# Sequence changes in a 64-residue minibinder against a DUF2383 domain-containing protein

## Sequences and site

The target is a DUF2383 domain-containing protein from Alphaproteobacteria; the sequence shown may be one domain of it. The binder is a minibinder of 64 residues.

Target sequence: MKYLACALSVVALSACSTNPAPDMAAQSVIPSAERTNMQNADVNALQGITRHLIDSSSLYAAAAQDSENPAYTAQLNALSDRRRAMTNLFQARVAAMGAAPAESGDPIGTAHRVFMEARSLGNADTKVAVQEALRGENFLLTEITASANNMQLGASTRNFLNQQIAEVTADRDRLQVYASSLG

Starting binder sequence: MTEEELADLEREVNSLFERLLRVYRRIKRAGSISPDGYRELTDVYERYLDRYYEFKAGKRALSQ

No binding experiment stands behind this account: the structures and the effects on binding are all computed, not measured.

The target site is mostly helical. Its apolar part includes Ile108, Ala111, Val114, Phe115, Ala118 and Phe139, while Asp106, Glu117, Arg119, Glu132, Arg135 and Glu143 place charges around and between these residues. The starting binder covers it with two helices. On helix 1, Phe17, Leu20, Leu21, Tyr24 and Ile27 face the target's Thr110 to Ala118 stretch. On helix 2, Leu41, Tyr45, Tyr48, Leu49, Tyr52 and Tyr53 cover the middle of the site, and Asp50, Lys56 and Arg60 make salt bridges with target Arg135, Asp106 and Glu143.

Each mutant below is compared with the parent sequence, meaning the best design up to that point.

## Ile27→Tyr with Tyr45→Ser

If Ile27→Tyr and Tyr45→Ser are introduced together, the predicted verdict for binding is a large impairment. In the parent sequence, Ile27 on helix 1 contacts target Ala118. Tyr45, in the middle of helix 2, lies against target Ala111, His112, Phe115 and Glu132 and hydrogen-bonds to His112. The model finds no reliable placement for the mutant, so no new contacts can be read. Serine lacks the aromatic ring that covers this patch, which probably contributes, but the pair cannot divide the blame. The parent sequence is kept.

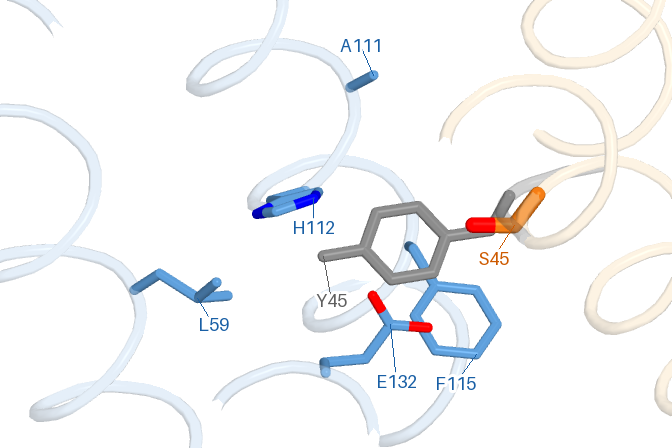
Close-up of Tyr45→Ser, with the old side chain in gray, the new one in orange and target residues Leu59, Ala111, His112, Phe115 and Glu132 in blue. In every panel, a dashed line is a polar contact in that particular model; the text counts only contacts that most of the models share.

## Leu20→Ile

Carrying Leu20→Ile, the binder forms an interaction with the target that is predicted to be weaker than that of the parent sequence. Leu20 sits on helix 1 and rests against target Ala111. The mutant has no trustworthy modelled pose, so the fate of that contact is unknown. Isoleucine is as apolar as leucine and the same size, so neither property explains the loss; the different branching of the side chain may matter. The parent sequence stays unchanged.

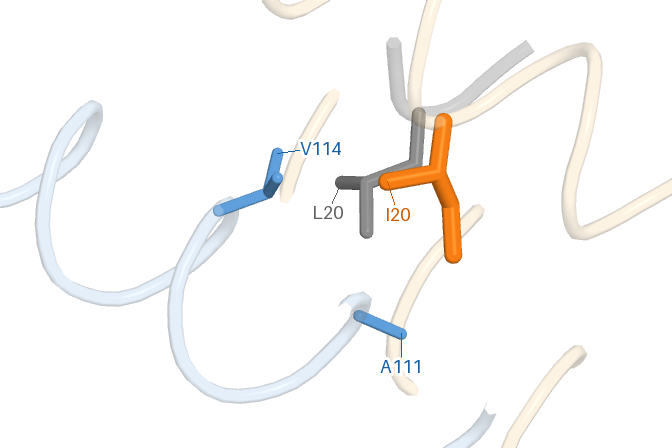
Close-up of Leu20→Ile, with target residues Ala111 and Val114.

## Tyr24→Phe with Tyr53→Phe

What Tyr24→Phe and Tyr53→Phe do together, basically, is reduce predicted binding. Each mutation removes one hydroxyl and keeps the ring. Tyr24, on helix 1, touches target Val114 and hydrogen-bonds to Glu117; Phe24 still lies on Val114, Glu117 and Ala118 but cannot make that bond. Tyr53, on helix 2, touches target His52, Ile108, Arg135 and Phe139, of which Phe53 keeps only Ile108 and Phe139.

Elsewhere, binder Lys28 gains a salt bridge with Glu117 and Tyr45 a hydrogen bond to Glu132, while Leu21 loses Val114, Tyr38 its hydrogen bond to Asp125 and Asp50 its salt bridge with Arg135. The lost polar contacts plausibly outweigh the gains, though the share of each mutation is unresolved. The design carried forward is still the parent sequence.

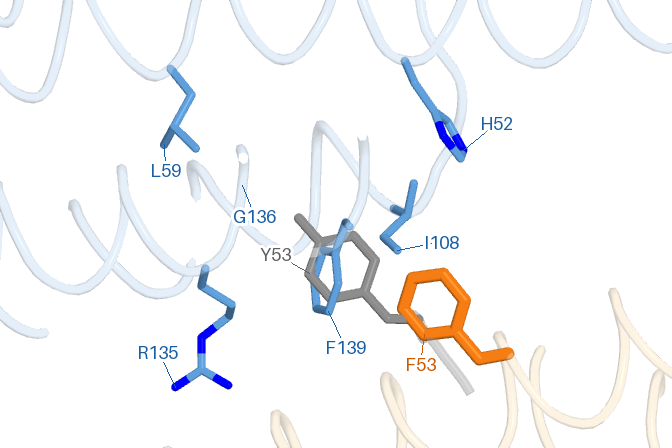
Close-up of Tyr53→Phe, with target residues His52, Leu59, Ile108, Arg135, Gly136 and Phe139.

## Tyr53→Met

If Tyr53→Met is introduced, the predicted verdict for binding is no real change. The contacts alone would suggest otherwise. Met53 keeps only Phe139 of the four target residues that Tyr53 touches, and the whole binder shifts in its modelled pose. Tyr38 loses its hydrogen bond to Asp125, Asp50 its salt bridge with Arg135, and Tyr52 its hydrogen bond to Asp106. Methionine is apolar and flexible, which suits a phenylalanine neighbor, but the contacts do not show what compensates for the rest. The mutation is not adopted.

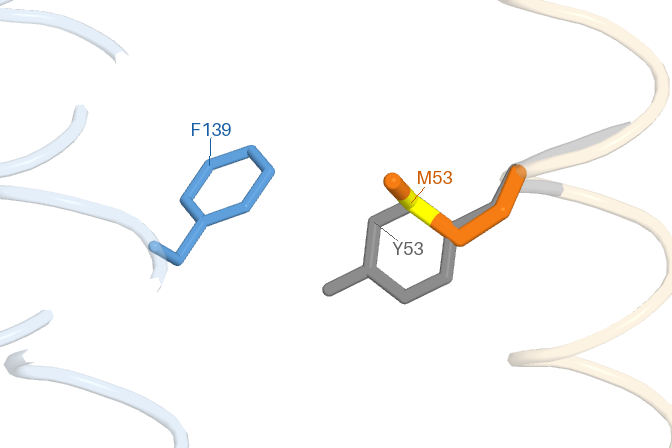
Close-up of Tyr53→Met, with the old binder laid onto the new pose and target residue Phe139.

## Phe17→Tyr with Leu41→Pro

Carrying Phe17→Tyr and Leu41→Pro, the binder forms an interaction with the target that is predicted to be far weaker than that of the parent sequence. Phe17, on helix 1, contacts target Thr110 and Ala111. Leu41, on helix 2, contacts Phe115, Ala118 and Arg119. No dependable pose emerges for the mutant. Proline tends to disrupt a helix, and position 41 lies within one, so it is a likely contributor; the effect of Tyr17 cannot be separated. The parent sequence remains in place.

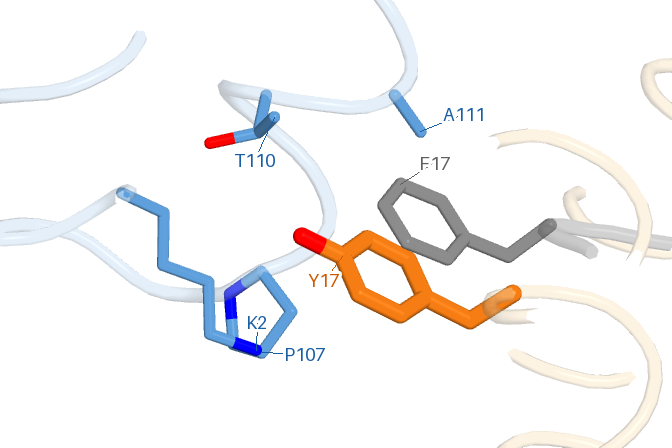
Close-up of Phe17→Tyr, with target residues Lys2, Pro107, Thr110 and Ala111.

## Leu41→Lys

What Leu41→Lys does, basically, is reduce predicted binding. This mutant changes position 41 alone. Leu41 sets an apolar side chain against target Phe115 and Ala118, beside the positively charged Arg119. Lysine brings a second positive charge next to that arginine, an unfavorable pairing that may account for the result. The modelled placement is too uncertain to confirm it. Leu41 is retained.

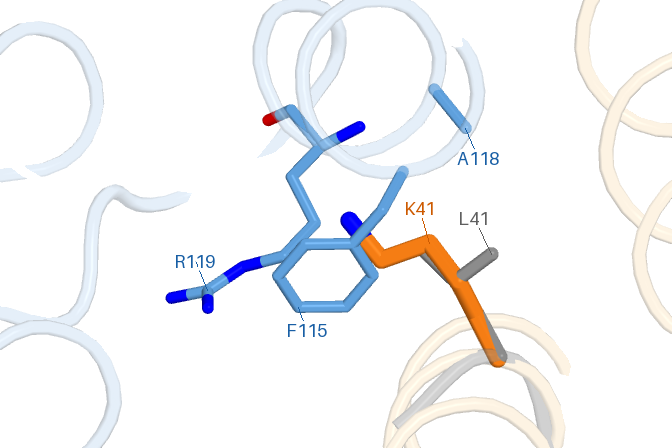
Close-up of Leu41→Lys, laid onto the earlier design's pose, with target residues Phe115, Ala118 and Arg119.

## Leu20→Phe with Lys56→Leu

If Leu20→Phe and Lys56→Leu are introduced, the predicted verdict for binding is impairment. Leu20 contacts target Ala111. Lys56, near the end of helix 2, forms a salt bridge with Asp106 and also lies on Phe139. Leucine at 56 could still offer apolar contact but cannot pair with Asp106, and phenylalanine at 20 is bulkier than the leucine it replaces. Either change might be responsible, and the mutant yields no confident structure to help decide. The parent sequence carries on.

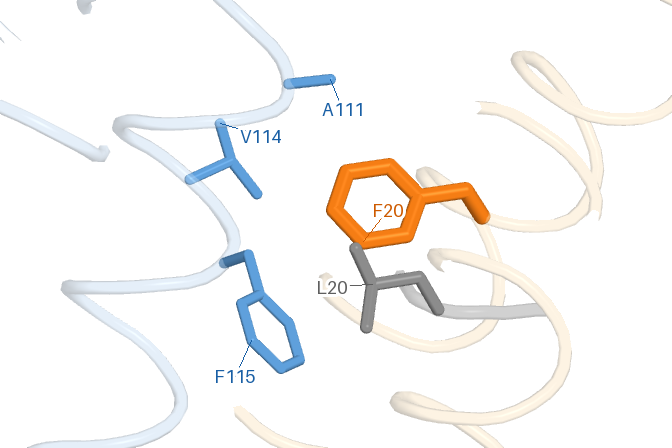
Close-up of Leu20→Phe, with target residues Ala111, Val114 and Phe115.

## Tyr45→Ala

Carrying Tyr45→Ala, the binder forms an interaction with the target that is predicted to be far weaker than that of the parent sequence. Here position 45 changes by itself, so the large loss belongs to it. Alanine removes both the ring that covers Ala111, His112, Phe115 and Glu132 and the hydroxyl group. The inference is that the site depends on this large aromatic side chain, although the mutant's own pose is too unsure to inspect. Tyr45 stays.

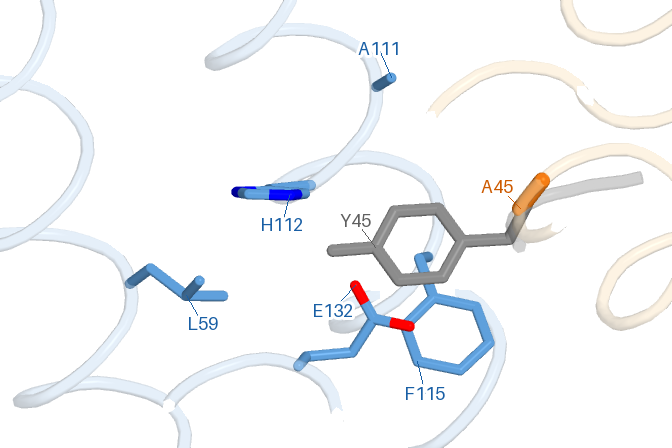
Close-up of Tyr45→Ala, with target residues Leu59, Ala111, His112, Phe115 and Glu132.

## Tyr53→Asn with Lys56→Tyr

What Tyr53→Asn and Lys56→Tyr do, basically, is reduce predicted binding. Asn53 makes only marginal contact with target Phe139, where Tyr53 also reaches His52, Ile108 and Arg135. Tyr56 grazes Asp106 and Glu143 and gives up the salt bridge that Lys56 has with Asp106.

Tyr45 gains a hydrogen bond to Glu132 and Tyr52 a contact with Phe139, but Tyr38 loses Asp125, Asp50 loses Arg135 and Arg60 no longer packs against Glu143. Small, polar asparagine is a poor replacement for an aromatic ring beside Phe139, which may explain part of the loss. Tyr56 is not tested apart from it. Neither mutation is carried forward.

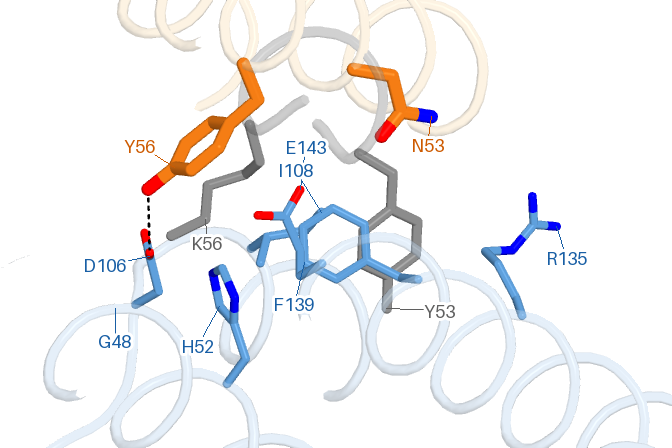
Close-up of Tyr53→Asn and Lys56→Tyr, with target residues Gly48, His52, Asp106, Ile108, Arg135, Phe139 and Glu143.

## Leu21→Val

If Leu21→Val is introduced, the predicted verdict for binding is essentially no change. Leu21, on helix 1, touches target Val114; the shorter Val21 has no lasting contact with the target. Tyr38 also loses its hydrogen bond to Asp125. Since binding is expected to hold, the Leu21 contact seems to contribute little. The parent sequence keeps its leucine.

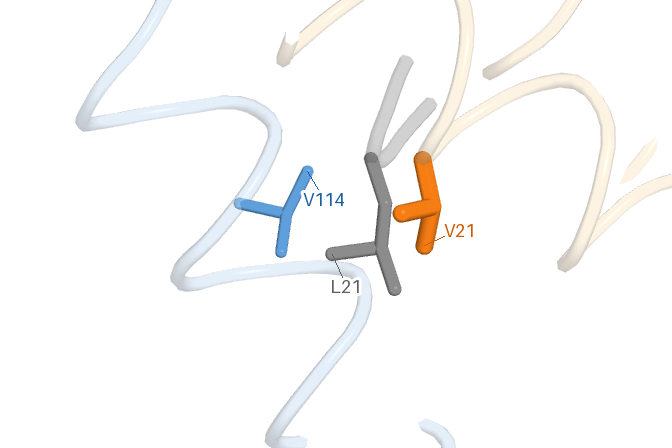
Close-up of Leu21→Val, with target residue Val114.

## Leu20→Val

Carrying Leu20→Val, the binder forms an interaction with the target that is predicted to be weaker than that of the parent sequence. Leu20 lies on Ala111, whereas Val20 makes only slight contact with Val114. Leu41, on the other helix, also loses Ala118. Valine is apolar but smaller, so lost surface contact is a reasonable explanation. The leucine at 20 is kept.

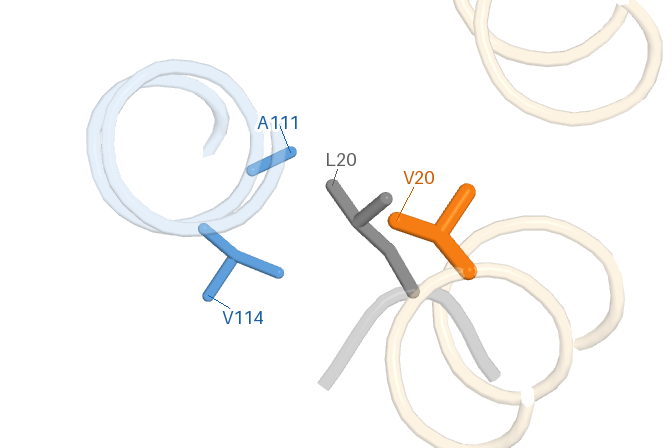
Close-up of Leu20→Val, with target residues Ala111 and Val114.

## Gly31→Leu

What Gly31→Leu does, basically, is leave predicted binding about as it was. Gly31 is in the loop between the helices, at the margin of the site, and only skims target Leu121. Leu31 does no more, despite its larger apolar side chain. With no contact gained, a flat result is unsurprising. The glycine remains.

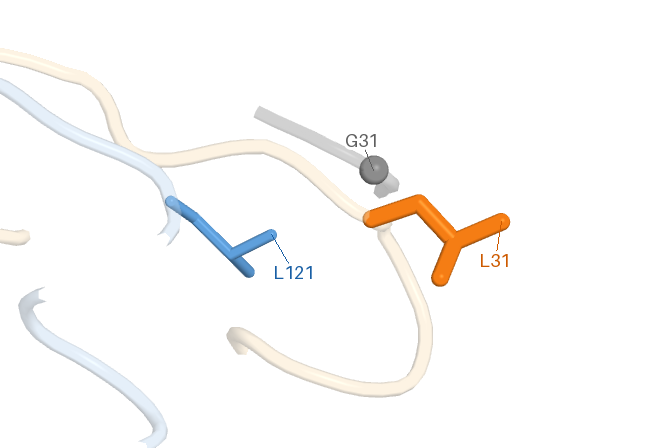
Close-up of Gly31→Leu, with target residue Leu121.

## Phe17→Ile with Leu41→Arg

If Phe17→Ile and Leu41→Arg are introduced, the predicted verdict for binding is impairment. Ile17 keeps Ala111 but loses Thr110. Arg41 exchanges the contacts of Leu41 with Phe115, Ala118 and Arg119 for a salt bridge with target Asp125.

The binder shifts, bringing Tyr52 onto Gly109 and Phe55 onto Ile108, while Tyr24 loses its hydrogen bond to Glu117, Ile27 its contact with Ala118 and Tyr38 its bond to Asp125. The new salt bridge apparently does not repay these losses, but the two mutations cannot be judged separately. The parent sequence is unaltered.

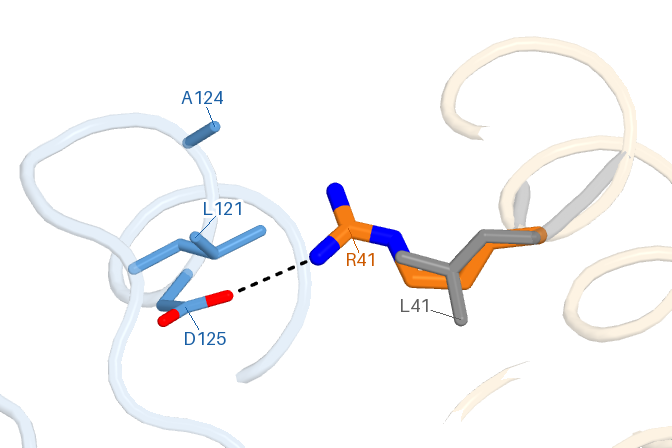
Close-up of Leu41→Arg, with the old binder laid onto the new pose and target residues Leu121, Ala124 and Asp125.

## Tyr53→Lys

Carrying Tyr53→Lys, the binder forms an interaction with the target that is predicted to be weaker than that of the parent sequence. Lys53 holds no stable contact with the target, so all four partners of Tyr53 are lost. Asp50 also loses its salt bridge with Arg135, Lys56 its salt bridge with Asp106, and Tyr38 its hydrogen bond to Asp125. A positive charge is ill suited to a position facing Ile108, Phe139 and the like-charged Arg135, which probably underlies the result. Tyr53 is retained.

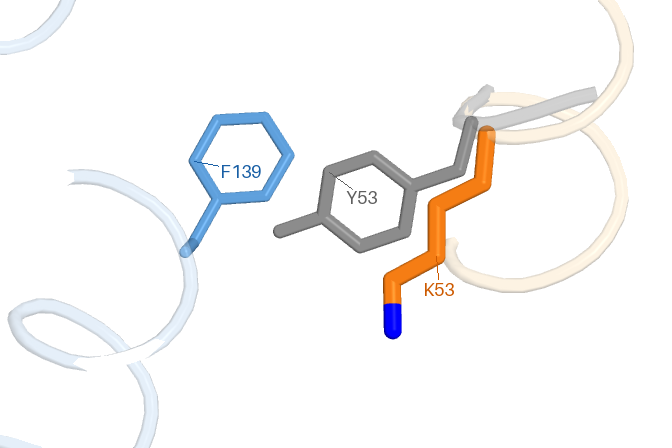
Close-up of Tyr53→Lys, with the old binder laid onto the new pose and target residue Phe139.

## Tyr52→Met with Ser63→Ala

What Tyr52→Met and Ser63→Ala do, basically, is boost predicted binding. Tyr52, on helix 2, hydrogen-bonds to target Asp106 and touches Asp106 and Ile108. Met52 gives up that bond and lies on Pro107 and Ile108 instead. Position 63, at the end of the helix, has no steady contact before or after.

Glu46 gains contact with Arg135, and Leu49 loses Ile108. An apolar, flexible side chain suits Pro107 and Ile108, so Met52 is the likelier source of the gain, but Ala63 is never tested alone. Both mutations enter the parent sequence.

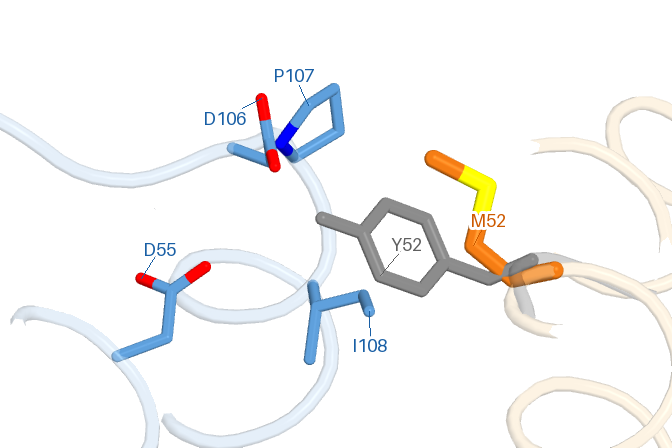
Close-up of Tyr52→Met, with target residues Asp55, Asp106, Pro107 and Ile108.

## Lys56→Phe

If Lys56→Phe is introduced into this updated parent sequence, the predicted verdict for binding is improvement. Lys56 has a salt bridge with target Asp106 and a contact with Phe139. Phe56 loses the salt bridge but spreads over His52, Asp106, Ile108 and Phe139.

Around it, Tyr48 gains a hydrogen bond to the backbone of Ile108, Leu49 regains Ile108, and Tyr38 trades Asp125 for a hydrogen bond to Arg119. Asp50 loses its salt bridge with Arg135, and Glu46 no longer packs on that arginine. Broader aromatic and apolar contact seems to be worth more here than the lost charge pair. The mutation is adopted.

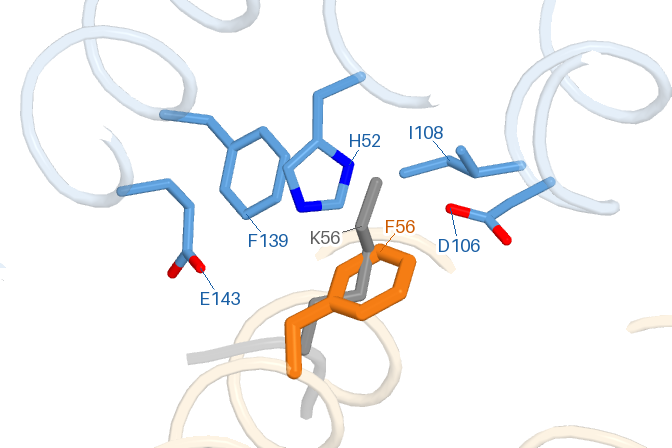
Close-up of Lys56→Phe, with target residues His52, Asp106, Ile108, Phe139 and Glu143.

## The best design

The overall best is the starting design with Tyr52→Met, Ser63→Ala and Lys56→Phe, and its predicted binding is far better than that of the start. In its confidently modelled complex, Glu46 forms a salt bridge with target Arg135, and Tyr45 hydrogen-bonds to both His112 and Glu132.

Final binder sequence: MTEEELADLEREVNSLFERLLRVYRRIKRAGSISPDGYRELTDVYERYLDRMYEFFAGKRALAQ

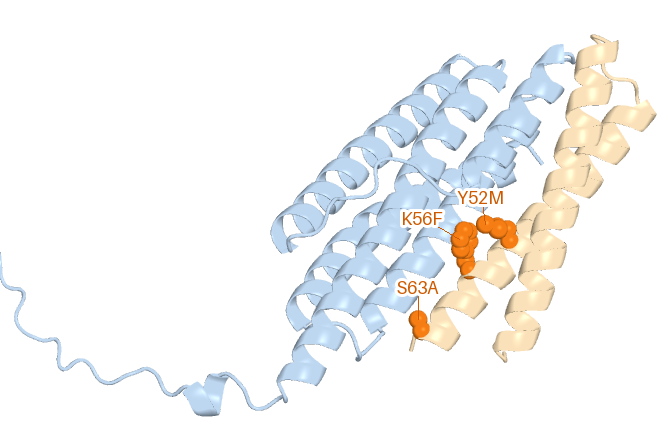
The whole final complex, with the target in pale blue, the binder in pale orange and the side chains that differ from the start as orange spheres.

## What this target wants from a binder

The predictions favor an aromatic and apolar center with polar contacts around it. Tyr45 is the clearest requirement: alanine alone costs a great deal, and serine does so alongside a second mutation. Leu20 should remain leucine, since isoleucine and valine each weaken predicted binding, as does phenylalanine in a pair. Leu41 should stay apolar beside Phe115 and Ala118; lysine alone is unfavorable, and arginine and proline fare poorly in pairs.

Position 53 suits tyrosine, and methionine is tolerated. Lysine is unfavorable, asparagine looks so in a pair, and phenylalanine remains unresolved because Tyr24 changes with it. Position 56 favors phenylalanine, tested alone with Met52 already present; leucine and tyrosine there are seen only in weaker pairs, so they are not excluded. Methionine at 52 probably helps against Pro107 and Ile108, with Ala63 as the remaining doubt. Positions 21 and 31 offer little leverage in the changes tried.

The main things to avoid are shrinking Tyr45 and placing a positive charge at 41 or 53. A salt bridge is not automatically worth keeping either: the one between Lys56 and Asp106 gives way to a phenylalanine with broader contact, and predicted binding improves.